Scientist: A lone histidine sits in a loop of this site, which also offers leucines, prolines and acidic side chains. The target is a DUF4440 domain-containing protein from an unclassified Pseudonocardia.

Its sequence is: MVMNPTLADPSPGAALIHALAGADRDAARGLLAPDLVFRALLPPLVVELDDRERVLDLLAGWFPPGGVEELEEVGSGTVLDRHRVSYRVRWHDAAGDRFVFEQQAYYDVGDAGITWMHLLCTGHRSLPEKGER

The starting antibody Fv is: VH: QVQLQQSGADLVRPGASVKLSCTASGFFYYSNFIHWVKQRPEQGLEWIGRINLEDGRTKYAPKFQDKATLTADTSSNTAYLQLSSLTSEDTAVYYCGRIKFDNSWGQGTTLTVSS VL: DIVMTQSQKLMSTSVGDRVSITCKASQIVWSRLAWYQQKPGQSPKPLIYLGFLRRTGVPDRFTGSGSGTDFTLTINNVQSDDLADYFCLQEFTTPLTFGAGTKLELK

The predicted pose of the binder on its target:
Amino acid sequence: MVMNPTLADPSPGAALIHALAGADRDAARGLLAPDLVFRALLPPLVVELDDRERVLDLLAGWFPPGGVEELEEVGSGTVLDRHRVSYRVRWHDAAGDRFVFEQQAYYDVGDAGITWMHLLCTGHRSLPEKGER
Amino acid sequence: QVQLQQSGADLVRPGASVKLSCTASGFFYYSNFIHWVKQRPEQGLEWIGRINLEDGRTKYAPKFQDKATLTADTSSNTAYLQLSSLTSEDTAVYYCGRIKFDNSWGQGTTLTVSS
Amino acid sequence: DIVMTQSQKLMSTSVGDRVSITCKASQIVWSRLAWYQQKPGQSPKPLIYLGFLRRTGVPDRFTGSGSGTDFTLTINNVQSDDLADYFCLQEFTTPLTFGAGTKLELK
């Protein structure tokens, strides 16, 4: 006898990344606890924040409004109580230059949303103009 | 950890052309764009344009479209800024840099245009 | 082109003071703004990017704030080594454009 598995609800991390890629700051804000503990390793920086609005400012800076071409969720899951998500983003800036980056995040979820997140970024690589084969 | 080494100071006469160089070395975290910036004491910093070292694609500020030509030699990781029809207004320090993600700047090249 | 306006060309201060240098963009640049320090005979030195993030090695007495069009670089507990020119740069779109600079000098 095989039970049909219940589809898991979209992870809060995946929901956050999709909200950012769609420039939906209110949806993204609702997924973060107001006082979350956040850390990011960005070449060549270490960023530590504990203010949801500052975290949103940082994340929105990596997902420029109207510039995200493609969001690919590379992987997601849980390890014990800790969630993870990894994703690849292709985007362009206002000048039309195209880029790709990948990020990997581990996070915890509490009653008010994501309460803790550590994020790693590969940095940005340029892409050829769209239409190149 | 990108290091940018620029060519040395140059003294040229009006009407000539000059070609300044910028060689990149070290580890690249980000795309291979090299930007060029002009600085004069009373006019501040002006962005000339940028070139992608991988494919040679360029963008220019409108003010410099007819003055500047950006080229690159990918085998030597070197970007070039050619300035044509030189006048005294071209006397300046010229910087190359990796702006936005990896803010590494070259040491600057002083160009003097004098008869 | 996006015009970056630094309304104060010169600011006089004393060691230990708090100084705020402003920069206004003619269009929304979101958080795509950087701050640079430049001393005579030297290349510009990056201080702040994305409006508020300090570069490695920049003392925490330098802070960036603002987004959209109005940006501020604040220097707490000014040191004599902080006497320099300070420029903002918008990195949102080409042509990239700089503020005219604010010179910080000792009273």
């Amino acid at each position: 006898m095989v039970m049909n598995p219940t589809l898991a609800d979209p992870s809060p991390g995946a929901a956050l990344i999709h909200a950012l890629a769609g420039a939906d700051r209110d949806a993204a804000r609702g997924l973060l606890a107001p006082d979350l503990v956040f850390r990011a390793l960005l070449p060549p920086l270490v960023v530590e924040l504990d203010d949801r609005e500052r975290v949103l400012d940082l994340l929105a800076g990596w997902f420029p409004p109207g510039g995200v071409e493609e969001l690919e969720e590379v992987g997601s899951g849980t390890v014990l109580d800790r969630h993870r998500v990894s994703y690849r983003v292709r985007w362009h800036d206002a000048a039309g230059d195209r880029f790709v980056f990948e990020q990997q995040a581990y996070y915890d979820v509490g009653d008010a949303g994501i309460t803790w997140m550590h994020l790693l970024c590969t940095g940005h690589r340029s892409l050829p103009e769209k239409g190149e084969r | 950890q990108v290091q940018l080494q620029q060519s040395g100071a140059d003294l040229v006469r009006p009407g000539a052309s000059v070609k300044l160089s910028c060689t990149a070395s070290g580890f690249f975290y980000y795309s291979n764009f090299i930007h060029w910036v002009k600085q004069r004491p009373e006019q501040g910093l002006e962005w000339i344009g940028r070139i992608n070292l991988e494919d040679g694609r360029t963008k220019y500020a409108p003010k410099f479209q007819d003055k500047a030509t950006l080229t690159a030699d990918t085998s030597s990781n070197t970007a070039y800024l050619q300035l044509s029809s030189l006048t005294s207004e071209d006397t300046a320090v010229y910087y190359c840099g990796r702006i936005k993600f990896d803010n590494s700047w070259g040491q600057g090249t002083t160009l003097t245009v004098s008869s | 082109d996006i015009v970056m306006t630094q309304s104060q060309k010169l600011m006089s201060t004393s060691v230990g003071d708090r100084v705020s240098i402003t920069c206004k963009a003619s269009q929304i640049v979101w958080s795509r703004l950087a701050w640079y320090q430049q001393k005579p005979g030297q290349s510009p030195k990056p201080l702040i990017y994305l409006g508020f993030l300090r570069r490695t090695g920049v003392p925490d007495r330098f802070t960036g704030s603002g987004s959209g069009t109005d940006f501020t670089l604040t220097i707490n507990n000014v040191q004599s080594d902080d006497l320099a020119d300070y420029f903002c740069l918008q990195e949102f779109t080409t042509p990239l454009t700089f503020g005219a600079g604010t010179k910080l000098e000792l009273k």

Colleague: Every judgment of binding here rests on computed assessments of predicted structures, with nothing measured. Numbering is sequential along each chain. H: and L: mark the antibody's heavy and light chains, and unprefixed residues, like that histidine, H124, are the target's.

Scientist: What happens with T to S at position L:56, F to K at L:92 and T to Q at L:94?

Colleague: That variant comes out far behind the start in the prediction. Originally L:T56 grazes P44 and L45, while L:F92 and L:T94 in CDR-L3 rest against A94 and A95. The variant cannot be placed reliably, so there are no new contacts to explain the result.

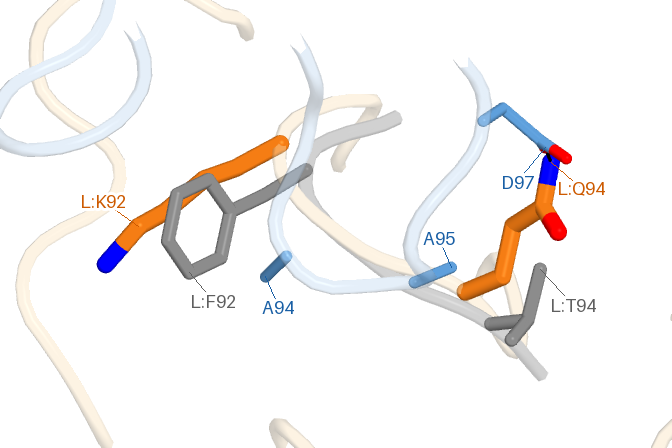
F to K at L:92 and T to Q at L:94 appear near A94, A95 and D97, with old side chains gray, new ones orange and target residues blue. Each close-up shows one of several predicted models, with close polar atoms joined by dashes; the discussion ignores those that don't recur across predictions.

Scientist: And L to I at position L:53, in CDR-L2?

Colleague: It comes out ahead and becomes the best design so far. Leucine touches V47, whereas isoleucine also reaches L58. Branching nearer the backbone probably fits this hydrophobic patch better.

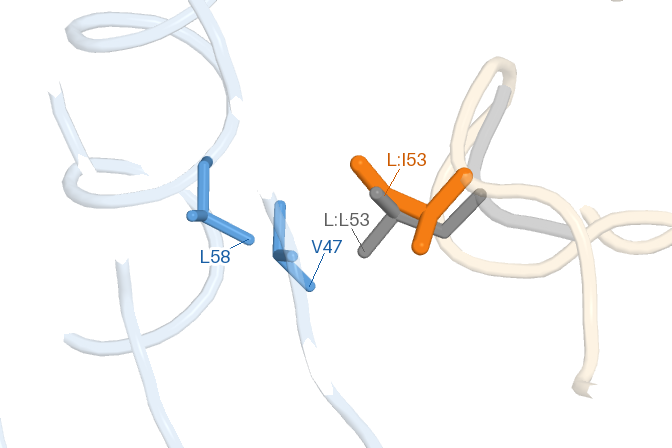
L to I at L:53 is shown with V47 and L58.

Scientist: Suppose we add Y to W at position H:30, F to Y at H:101 and R to L at L:55.

Colleague: The prediction puts that ahead, and all three carry forward. In CDR-H1, H:W30 keeps the hydrogen bond to the P43 backbone and picks up L42. In CDR-H3, H:Y101 trades packing against W62 and H124 for L42 and L45, and hydrogen-bonds to W62, something phenylalanine's side chain cannot do. L:R55 brushes L45, while its replacement has no stable contact. No single substitution can take the credit.

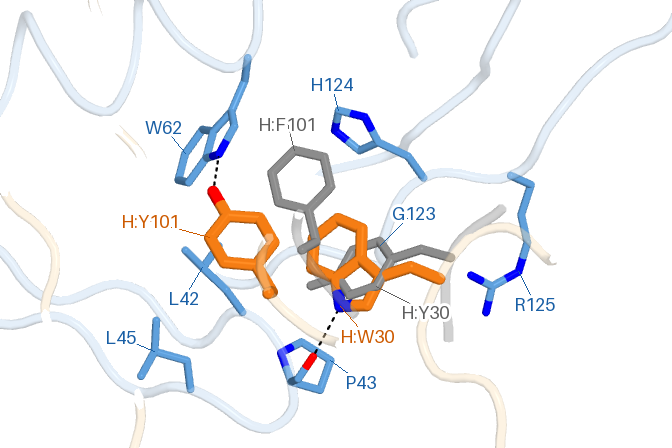
Y to W at H:30 and F to Y at H:101 appear among L42, P43, L45, W62 and H124.

Scientist: What about S to H at position H:31, R to N at H:57 and K to N at H:59?

Colleague: Together they fall far behind the best design so far. H:H31 leans on F99 but lacks serine's backbone hydrogen bond with H124. In CDR-H2, H:57 loses its salt bridge to E129 and H:59 its hydrogen bond to the A95 backbone. Short, neutral asparagines may be poor stand-ins for long, basic side chains here.

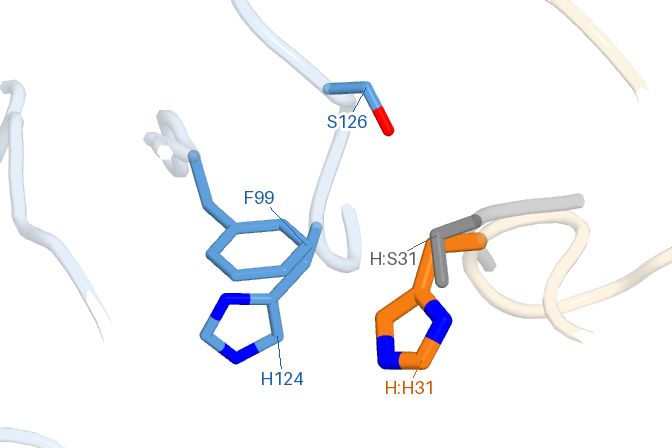
S to H at H:31 is drawn with F99, H124 and S126.

Scientist: How do R to E at position H:57 and T to M at L:93 fare?

Colleague: They come out far behind. The salt bridge to E129 gives way to a negative charge near both D97 and E129, so repulsion is plausible. However, L:M93 also loosens threonine's contact with A94.

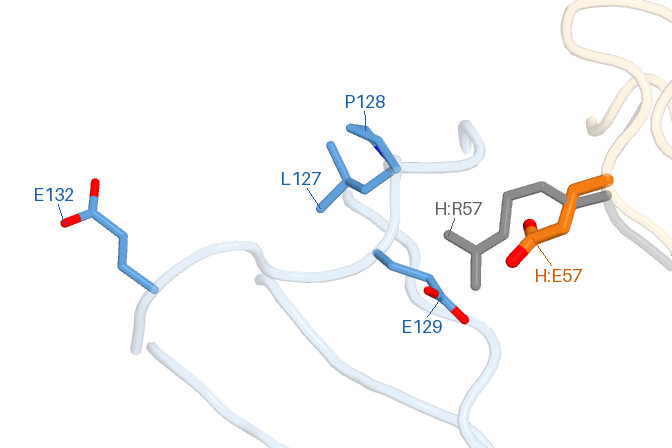
R to E at H:57 appears with L127, P128, E129 and E132.

Scientist: And R to H at position H:50 alone?

Colleague: This variant lands behind in the prediction. The CDR-H2 arginine forms a salt bridge with D97, which the shorter, mostly neutral histidine hardly reaches. H:K59 pairs with D97 instead, apparently without making up for that loss and for hydrogen bonds lost to H124 and W62.

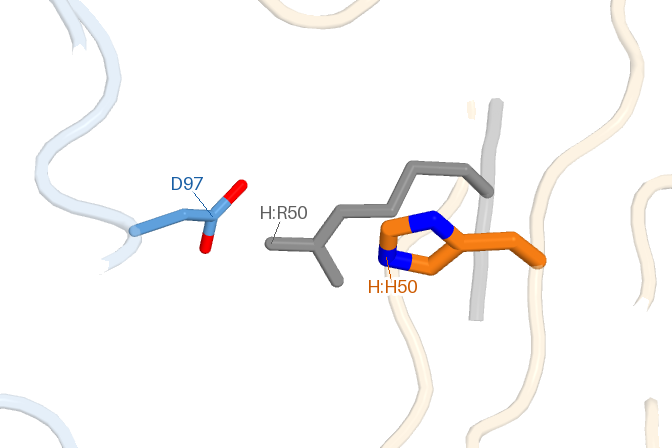
R to H at H:50 is shown beside D97.

Scientist: What comes of F to L at position L:52 with R to K at L:54?

Colleague: The pair finishes far behind. L:F52 spreads across the target's L49, R54, D57 and L58, while leucine retains only D57. L:54 gives up just a glancing touch on L45, so losing the broad aromatic ring seems the likelier cause.

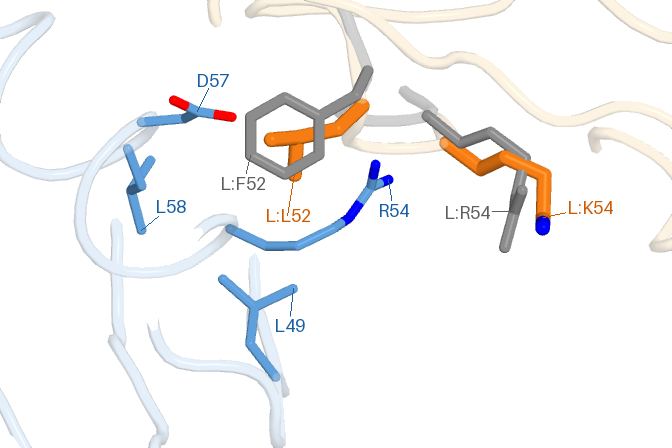
F to L at L:52 and R to K at L:54 appear with the target's L49, R54, D57 and L58.

Scientist: Consider R to L at position H:57, R to L at L:32 and T to V at L:93.

Colleague: The prediction places it far behind. H:L57 cannot form the salt bridge to E129, and L:L32 in CDR-L1 loses arginine's hydrogen bond to the G61 backbone. L:V93 still sits against A94, which points toward the arginines without separating them.

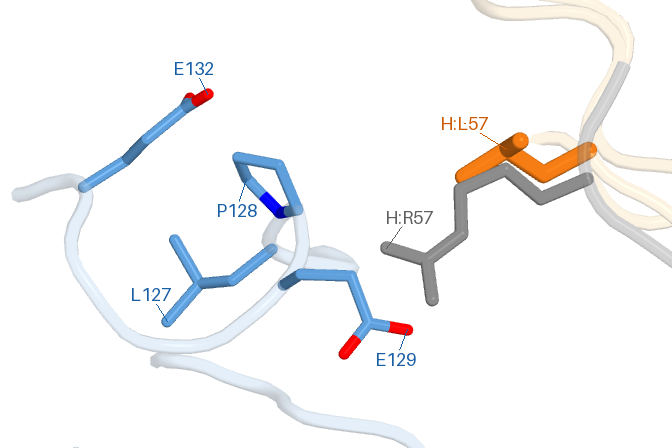
R to L at H:57 is drawn with L127, P128, E129 and E132.

Scientist: What about S to M at position H:31 and N to D at H:103?

Colleague: That comes out far behind. Methionine lies against F99 and H124, but the backbone hydrogen bond with H124 disappears. H:Y29 also leaves P43 and P44, and H:W30 loses its bond to P43, suggesting that CDR-H1 shifts without finding new hydrogen bonds. Neither residue at H:103 has a lasting target contact, though the added charge could matter.

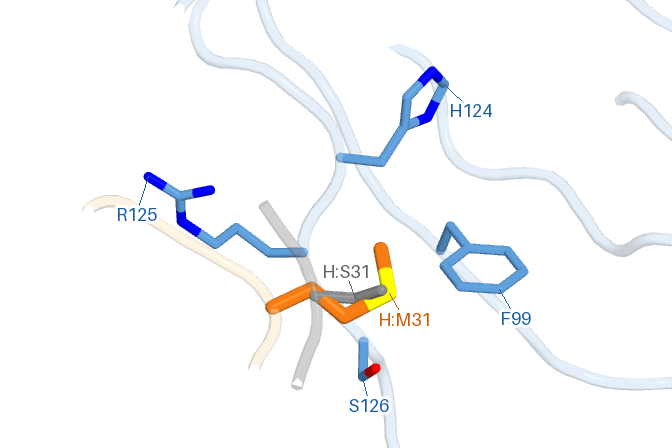
S to M at H:31 appears with F99, H124, R125 and S126.

Scientist: Where do F to G at position H:33, R to F at H:50 and T to N at L:94 leave the design?

Colleague: They leave it behind in the prediction. Glycine removes the ring lying against D97 and F99, and L:N94 lets go of A95. H:F50 covers A95, G96 and D97 but cannot form a salt bridge. Its packing probably fails to offset the combined losses.

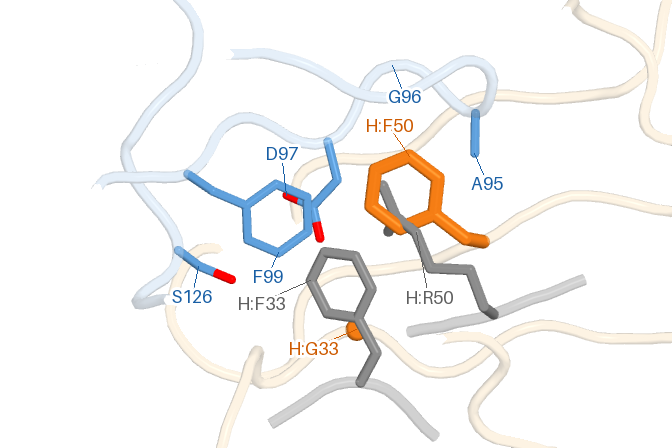
R to F at H:50 and F to G at H:33 are shown with A95, G96, D97 and F99.

Scientist: And S to K at position H:31 with S to V at L:31?

Colleague: This one comes out far ahead, and both substitutions join the best design so far. H:K31 loses serine's backbone bond with H124 and finds no steady partner. L:V31 merely skims D57, as serine does, and now G61, so direct contacts do not explain the gain. Nearby, H:W30 moves its hydrogen bond from the P43 backbone to that of T122 and meets R125, while H:N32 bonds to the H124 backbone. The loop may settle more favorably, but either substitution could be responsible.

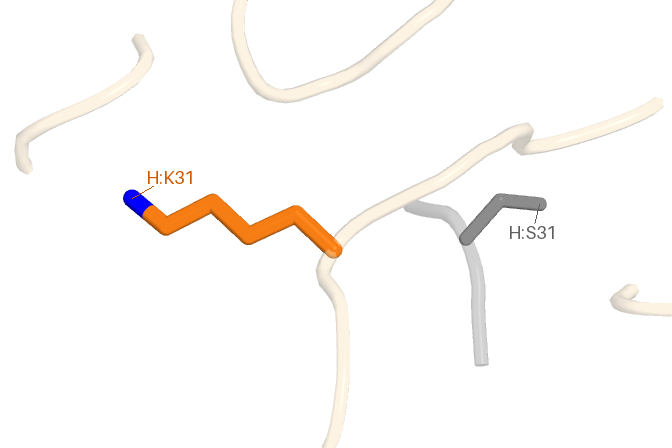
S to K at H:31 is shown with the old binder laid onto the new pose and no target residue close enough to draw.

Scientist: How does T to Y at position L:94 compare?

Colleague: It comes out about level, so threonine stays. Tyrosine keeps the A95 contact and adds packing and a hydrogen bond with D97. Meanwhile H:K59 loses its bonds to those same residues, so the gains and losses may cancel.

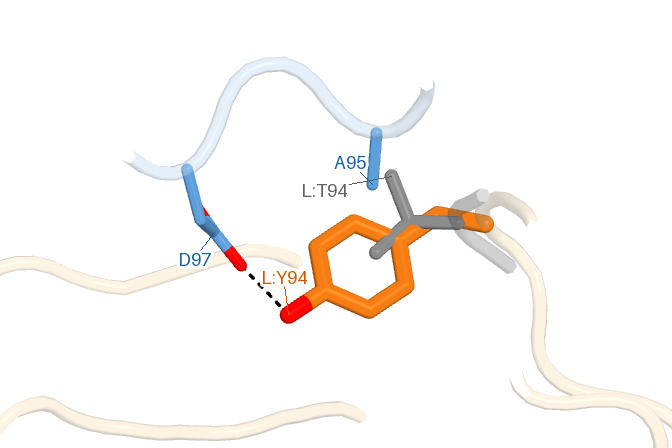
T to Y at L:94 appears beside A95 and D97.

Scientist: What does L to K at position L:55 do?

Colleague: The variant drops far behind in the prediction. In the best design so far, this leucine now rests against L45, whereas lysine holds no lasting contact. H:Y101 also leaves L42 and P43. A charge seems ill suited to this hydrophobic edge.

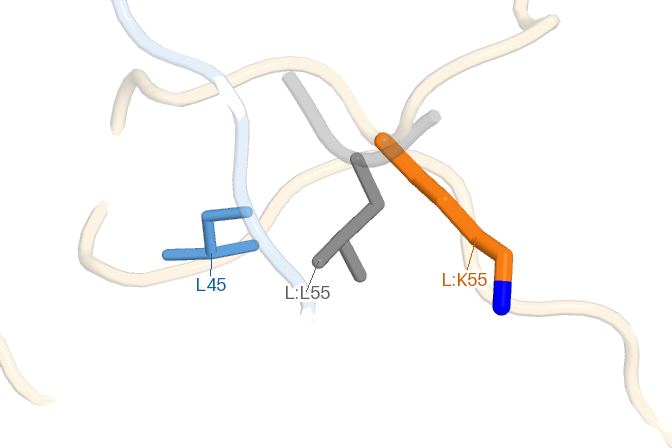
L to K at L:55 is drawn with L45.

Scientist: And I to L at position L:53?

Colleague: Restoring leucine puts the design behind. It keeps V47 but loses L58, and L:Y49 loses a hydrogen bond to W62. This supports the idea that side-chain shape matters here, even at equal size.

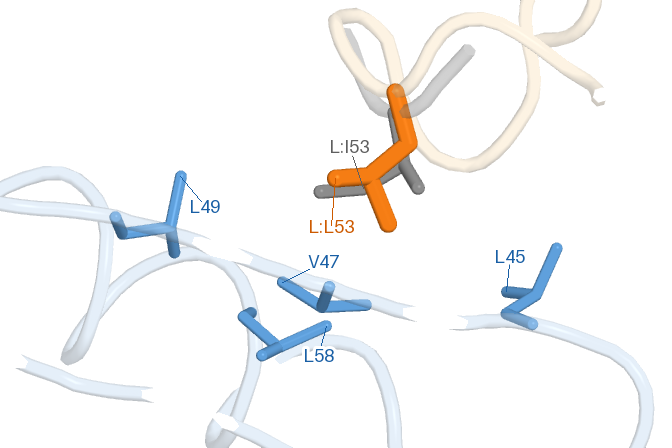
I to L at L:53 appears with the target's L45, V47, L49 and L58.

Scientist: What about R to I at position H:50, Y to R at H:101 and L to F at L:50?

Colleague: That variant comes out far behind. Beforehand, H:R50 pairs with D97, H:Y101 nestles among L42, P43, L45 and H124, and L:L50 touches G61. Afterward the predicted placement is too uncertain to show which substitution does the damage.

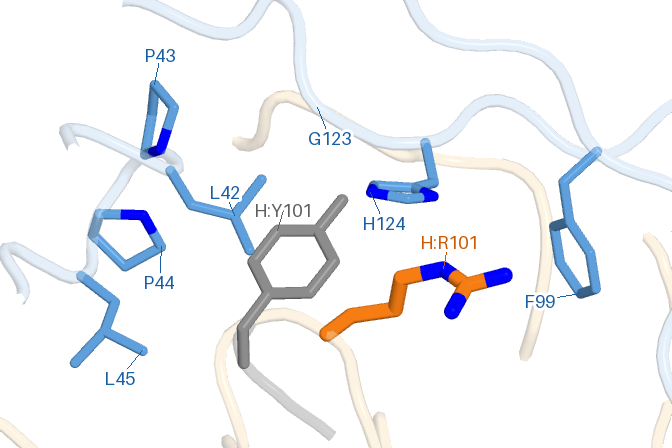
Y to R at H:101 is shown near L42, P43, L45 and H124, with the variant laid onto the earlier design's pose.

Scientist: Which design is best overall?

Colleague: It combines H:W30, H:K31, H:Y101, L:V31, L:I53 and L:L55, and comes out far ahead of the start, with a confidently predicted interface.

Its sequence is: VH: QVQLQQSGADLVRPGASVKLSCTASGFFYWKNFIHWVKQRPEQGLEWIGRINLEDGRTKYAPKFQDKATLTADTSSNTAYLQLSSLTSEDTAVYYCGRIKYDNSWGQGTTLTVSS VL: DIVMTQSQKLMSTSVGDRVSITCKASQIVWVRLAWYQQKPGQSPKPLIYLGFIRLTGVPDRFTGSGSGTDFTLTINNVQSDDLADYFCLQEFTTPLTFGAGTKLELK

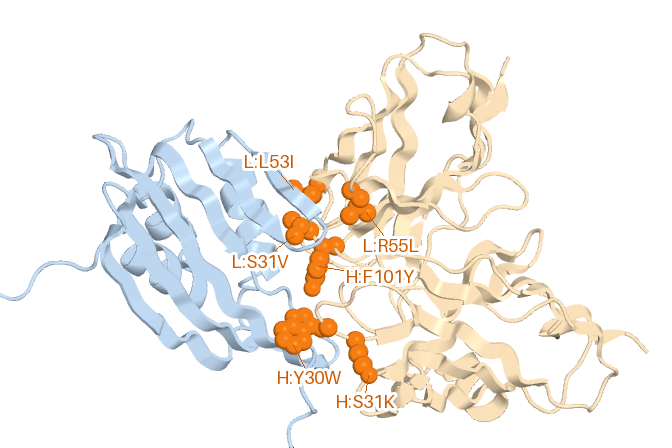
The final complex shows the target in pale blue and the binder in pale orange, with side chains that differ from the start as orange spheres.

Scientist: What does this target want from a binder?

Colleague: The predictions favor well-fitted hydrophobic side chains in CDR-L2: an aromatic ring at L:52 across L49 and L58, isoleucine at L:53 against V47 and L58, and leucine at L:55 beside L45. They also favor long, basic side chains in CDR-H2, most clearly H:R50 opposite D97, and probably H:R57 and H:K59.

Around H124, the favored design uses aromatics that also hydrogen-bond, H:W30 and H:Y101, alongside polar H:N32, while L:R32 holds the G61 backbone. H:K31 and L:V31 are supported only as a pair, and may act indirectly.

The predictions argue against lysine at L:55 and removing the arginine at H:50. Less directly, they disfavor acid at H:57, a smaller side chain at L:52, and extra packing at H:31 that costs CDR-H1 hydrogen bonds without replacing them.